The starting design was a 73-residue minibinder of three helices, modelled against a helix-turn-helix transcriptional regulator.

Target: MDDIWETLGRERVATPFASGCASRVVLDHVTSKWGVLVMVALAEEPRRWGELRRRIEGISEKMLAQTLRALEADGFVLRESHGTVPPRVDYSLTPLGHELAAVLVPLVRWVGDNVHRTSLPLARAS

Starting binder: SSPLEEFGKEMVRFLDSFKPKDDYERQLVSIIKAAAKLIVRLEEEGRDMPALKSFLLEIIRIFLEHLKKHQRQ

This is the structural model for those sequences.
Amino acid sequence: MDDIWETLGRERVATPFASGCASRVVLDHVTSKWGVLVMVALAEEPRRWGELRRRIEGISEKMLAQTLRALEADGFVLRESHGTVPPRVDYSLTPLGHELAAVLVPLVRWVGDNVHRTSLPLARAS
Amino acid sequence: SSPLEEFGKEMVRFLDSFKPKDDYERQLVSIIKAAAKLIVRLEEEGRDMPALKSFLLEIIRIFLEHLKKHQRQ
């Protein structure tokens, strides 16, 4: 246990993070309020636009479209347009998206389960 | 393999052998392990996503501290 803690304290495993616009943009998408919720909702199951909008209470059509477009461009969300009448579009997670959701889903659950244990100033930071 | 990939693999091995005391620790372990596994996957595939990797390392750091504090109390 202590060896692991000491390893994290050393710069050799510290983030080799260089400030880059593209890298920062991807992080902003997946850690945003709406980005996290879209990822979590799609981790449950693939969804059509209307289902996803209903699942995420309070999201506007503009914000949902913007969020999905960003997550698709980042490689986390797959958009499949079916040539049916009426048109049908399904959203799902890519394999990389599922790996990311494996981090985000338990994190969201932890926050919900532990809100009374922590005095986290979460609500005003967005 | 890179040092970050080796760190991720060692973290997973450590957590696989870790015996959580309760559901809270099980939850923490699950978060840390998932973050470490994704780091390993990104490094193995040679993906250039340094901001995501930095975020995952911060998740590991934060939640290891929660685990450490819980074990002392």
């Amino acid at each position: 246990m202590d060896d692991i803690w000491e390893t994290l304290g050393r710069e050799r495993v510290a983030t080799p993070f260089a400030s880059g616009c593209a890298s920062r943009v991807v992080l902003d998408h997946v850690t945003s309020k709406w980005g996290v919720l879209v990822m979590v909702a799609l981790a449950e199951e693939p969804r059509r636009w209307g289902e996803l909008r209903r699942r995420i209470e309070g999201i506007s059509e503009k914000m949902l479209a913007q969020t999905l477009r960003a997550l698709e461009a980042d490689g986390f969300v797959l958009r499949e347009s079916h040539g049916t009448v009426p048109p049908r579009v399904d959203y799902s997670l890519t394999p990389l998206g599922h790996e990311l959701a494996a981090v985000l889903v338990p994190l969201v659950r932890w926050v919900g389960d532990n809100v009374h244990r922590t005095s986290l100033p979460l609500a005003r930071a967005s | 393999s890179s040092p970050l990939e080796e760190f991720g693999k060692e973290m997973v091995r450590f957590l696989d052998s870790f015996k959580p005391k309760d559901d809270y620790e099980r939850q923490l372990v699950s978060i840390i392990k998932a973050a470490a596994k994704l780091i390993v996957r990104l490094e193995e595939e040679g993906r250039d996503m340094p901001a995501l990797k930095s975020f995952l390392l911060e998740i590991i750091r934060i939640f290891l501290e929660h685990l450490k504090k819980h074990q002392r109390q």

Binder helices 2 and 3 made most of the contacts, covering a largely hydrophobic helical stretch of the target from E99 to W110 and a patch around its S23, L27 and T31. Helix 1 lay against the target's N-terminal residues. All structures and effects described here were computed, and none was confirmed by experiment. Each mutant was made from the best design so far, the incumbent, and compared with it.

L42→R reduced predicted binding. The helix 2 leucine had only grazed target L96, and the mutant could not be placed reliably. A long, charged side chain may suit this nonpolar neighbour poorly.

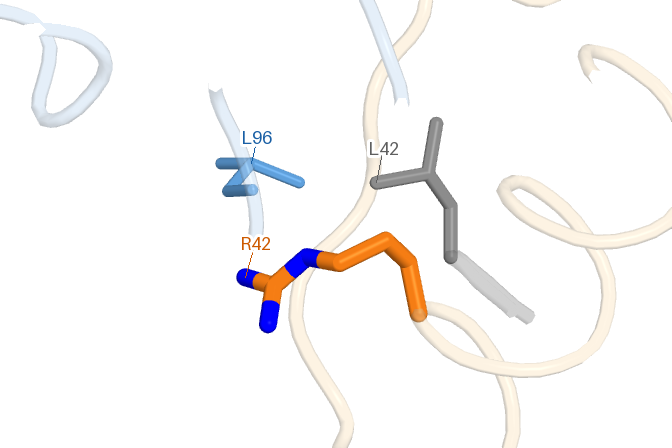
L42→R near target L96, overlaid on the earlier pose, with the old side chain gray, the new one orange and target residues blue. These views use one predicted model apiece and draw its polar contacts as dashes; the discussion ignores those that don't recur across predictions.

P50→L + F55→V, both in helix 3, was predicted to bind more weakly. The proline had rested on target S23 and the phenylalanine on L27 and T31, whereas the mutant's pose was uncertain. Valine may be too short to span that patch, but either mutation could be responsible.

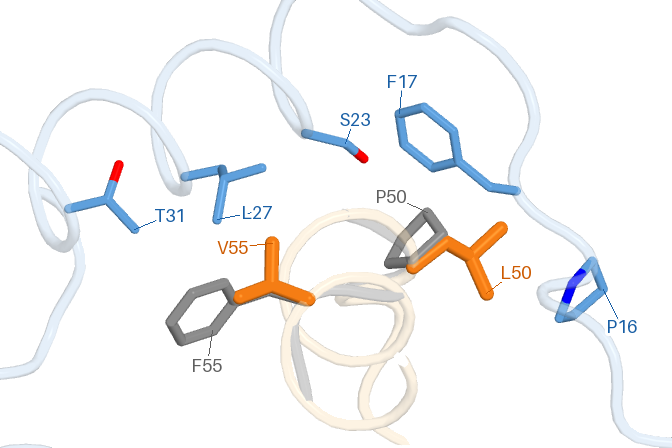
P50→L + F55→V overlaid on the earlier pose, with target S23, L27 and T31.

F14→M left predicted binding essentially unchanged. In helix 1, methionine only brushed target M1, where the ring had packed. Elsewhere, binder L38 gained target V103 while binder L64 lost target W5. The M1 contact seemed to matter little.

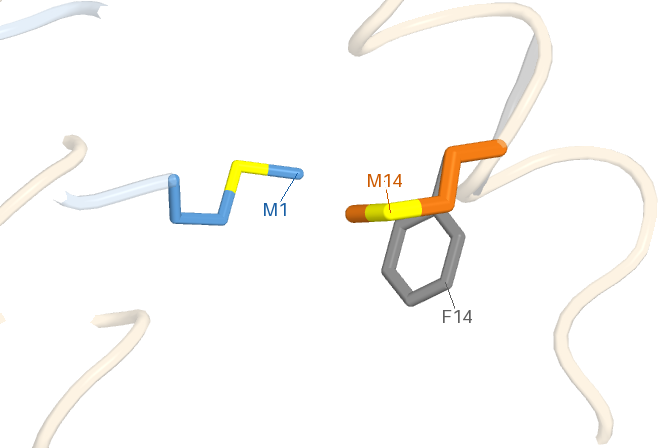
F14→M beside target M1, with the old binder overlaid on the new pose.

F55→W improved predicted binding. Tryptophan kept the packing on target L27 and T31 and extended it to L107, while binder L38 picked up target V103. The larger ring probably helped by bridging two target helices. This mutant became the incumbent.

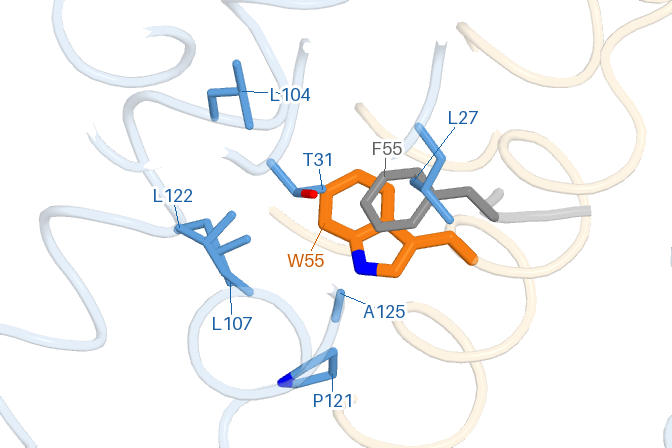
F55→W among target L27, T31, L107 and P121.

H66→L had no clear predicted effect. Like histidine, leucine packed from helix 3 against target W110, though binder Y24 lost a hydrogen bond to target R117. In this background, either side chain appeared adequate.

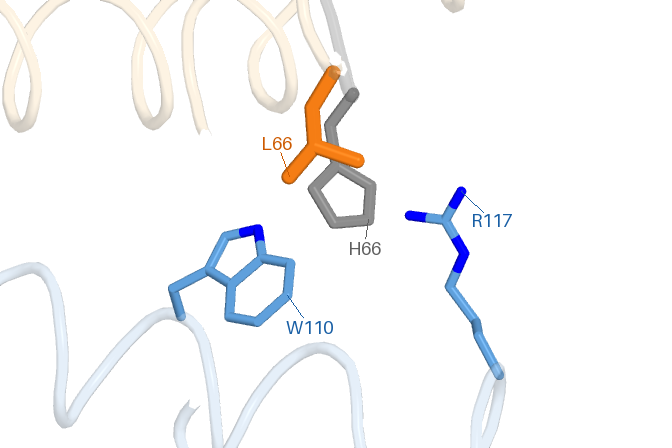
H66→L with target W110 and R117.

Q27→Y + L64→E brought a predicted loss. In helix 2, glutamine had packed on target W110 and hydrogen-bonded to D113. Tyrosine instead packed on P106 and W110 and hydrogen-bonded to the backbone there. In helix 3, glutamate kept leucine's contact with target W5 and added a hydrogen bond. However, binder Y24 lost its hold on target R117, and binder L28 left W110. Those losses may have outweighed the new bonds, though neither mutation can be singled out.

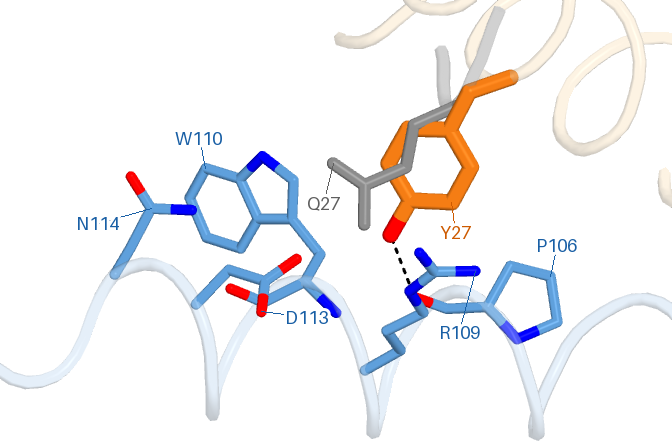
Q27→Y with target P106, W110 and D113.

With F63→L, predicted binding stayed about level. The smaller helix 3 side chain retained target W110 but no longer reached L107, suggesting that the ring was dispensable in this design.

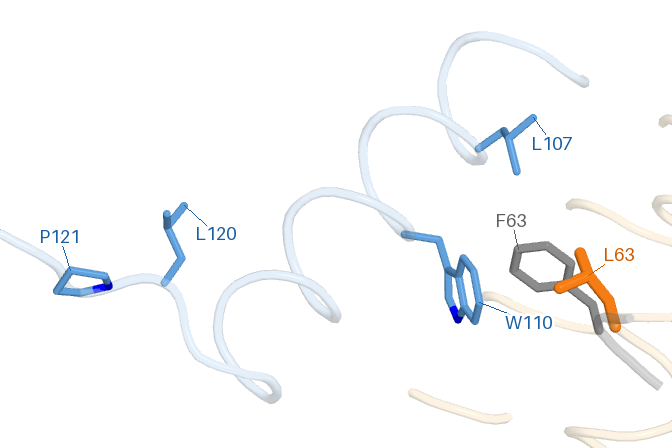
F63→L with target L107 and W110.

I31→F was predicted to destabilize the complex severely. From helix 2, isoleucine had nestled against target P106, L107 and W110, and with phenylalanine no dependable pose emerged. Both are hydrophobic, so the likely problem was shape: a rigid ring in a space fitted to a compact, branched side chain.

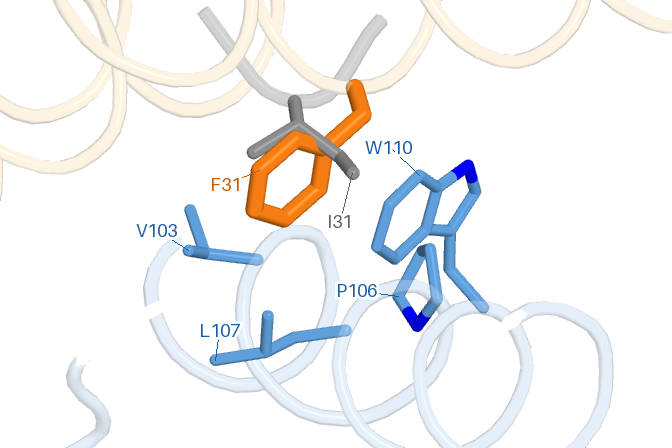
I31→F with target P106, L107 and W110.

I31→F + L56→P also gave a large predicted loss. Again the pose was unreliable. Leucine 56 had packed on target V103, and proline tends to disrupt a helix, but I31→F had been very damaging alone, so the proline's share was unknown.

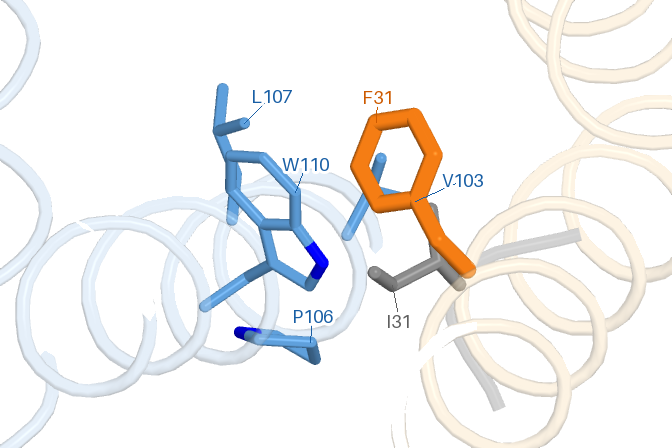
I31→F in the double mutant, with target V103, P106, L107 and W110.

For I59→Y, the predicted effect was neutral. Isoleucine in helix 3 had lightly touched target V103 and L107. Tyrosine packed on both and hydrogen-bonded to the V103 backbone, and binder W55 also reached V103. Meanwhile, binder Y24 and L28 lost target R117 and W110, respectively, which may have cancelled the local gains.

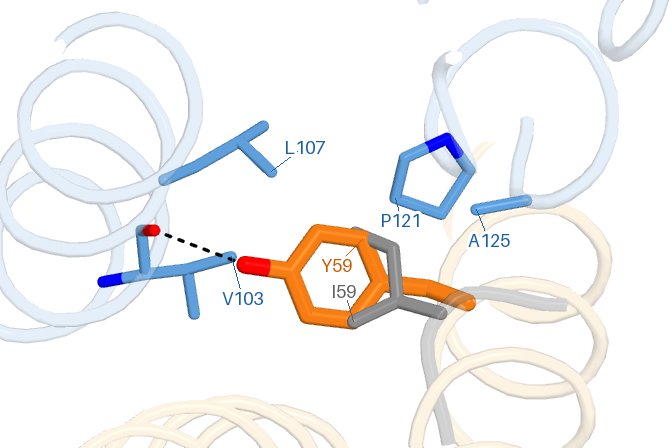
I59→Y with target V103 and L107.

A35→S produced a large predicted gain. Both alanine and serine barely reached target V103 from helix 2, and the only new contact was distant, between binder L4 and target V13. The contacts did not explain so large an effect. The mutant, carrying W55 and S35, became the incumbent.

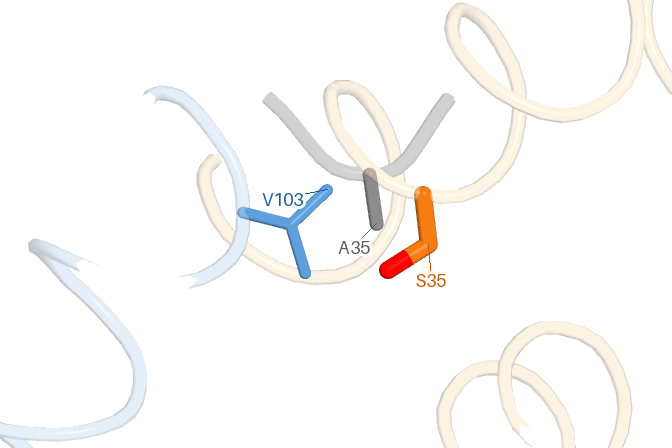
A35→S beside target V103.

H66→L, made in this new incumbent, was predicted to bind more weakly. Histidine now packed on both target W110 and R117, whereas leucine only skimmed W110. The hydrogen bond from binder Y24 to R117 also disappeared, as did the packing of binder F63 on target L120. Histidine apparently had more to contribute in this background.

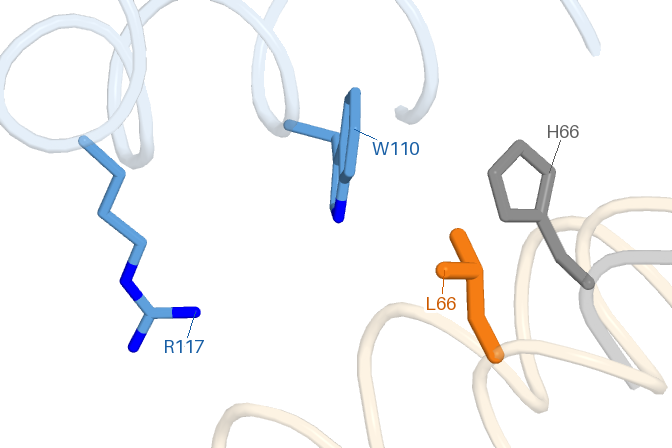
H66→L in the S35 background, with target W110 and R117.

R41→K + S54→A was predicted to stabilize the complex. In helix 2, arginine had packed on target L96 and formed a salt bridge with E99. Lysine gave up the bridge but lay along P95, L96 and E99. In helix 3, serine had grazed target P16, while alanine packed on F17, a natural partner for a methyl group. Binder L4 lost target V13. Better nonpolar packing may explain the gain, but the mutations were not tried separately. Both were carried into the new incumbent.

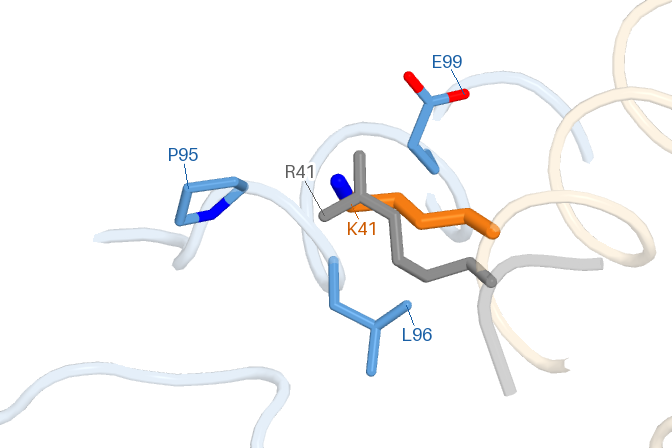
R41→K with target P95, L96 and E99.

Q71→R left predicted binding much as it was. Neither side chain made a lasting target contact from the end of helix 3, so the added charge presumably had little to act on.

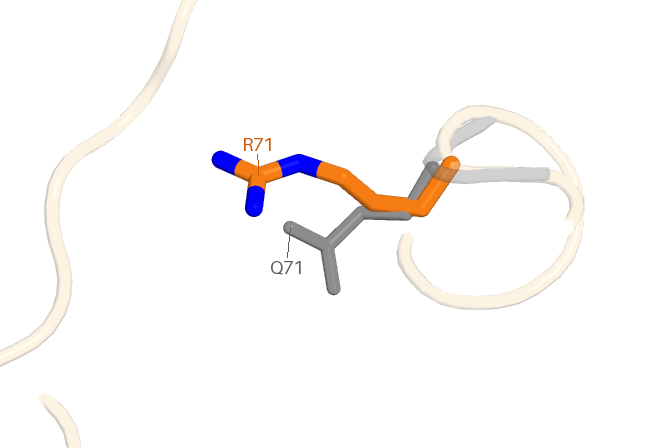
Q71→R, with the old binder overlaid on the new pose and no target residue near enough to draw.

R47→Y + P50→E sharply reduced predicted binding. The loop arginine had packed on target L96, and the proline on P16 and S23, but the mutant had no trustworthy pose. Proline may help shape the start of helix 3. Both mutants that replaced it lost ground, although each carried a second mutation.

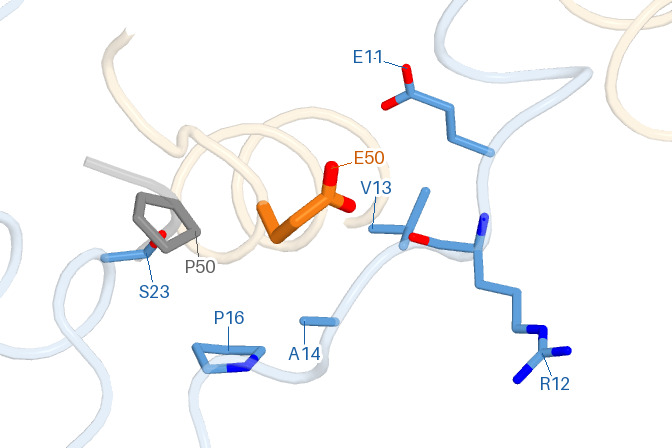
P50→E with target P16, S23 and nearby residues.

When H66→L was made in the K41/A54 incumbent, the predicted effect was strongly negative. Leucine still packed on target W110, yet binder W55 lost target P121, and binder I62 and F63 both lost L120. The cost seemed to lie in these indirect changes, showing how a mutation tolerated in one background can be costly in another.

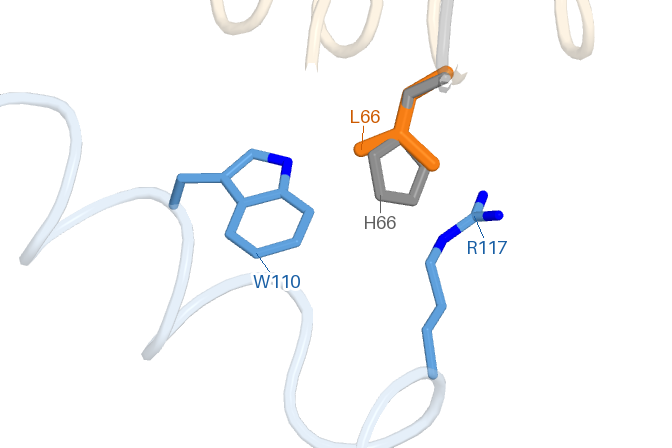
H66→L in the K41/A54 background, with target W110 and R117.

The best design overall combined A35→S + R41→K + S54→A + F55→W. It was predicted to bind far more tightly than the starting design, with a confidently modelled interface.

Final binder: SSPLEEFGKEMVRFLDSFKPKDDYERQLVSIIKASAKLIVKLEEEGRDMPALKAWLLEIIRIFLEHLKKHQRQ

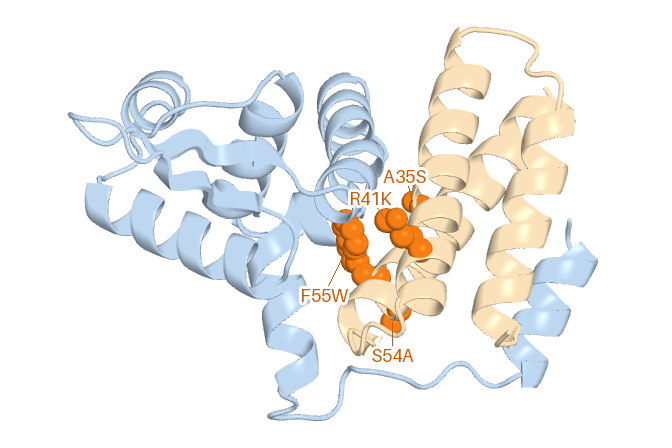
The final complex, with the target pale blue, the binder pale orange and the side chains that differ from the start as orange spheres.

For this target, the predictions favored broad nonpolar coverage with well-matched side-chain sizes. At the centre, that meant a compact isoleucine at binder position 31 against target P106, L107 and W110, and a large tryptophan at 55 spanning target L27, T31, L107 and P121. Binder A34, L38 and L56 covered the area around target V103. Serine was favored at 35, for unclear reasons, as was the pairing of lysine at 41, beside target E99, with alanine at 54, against target F17. Around target W110, R117 and L120, the best design kept binder Y24, Q27, L28, I62, F63 and H66.

The predictions argued against phenylalanine at binder position 31, arginine at 42 and, in the later backgrounds, leucine at 66, and more tentatively against replacing P50. Positions 14, 59, 63 and 71 tolerated the substitutions tried, but new hydrogen bonds brought no predicted gain when established contacts were lost with them.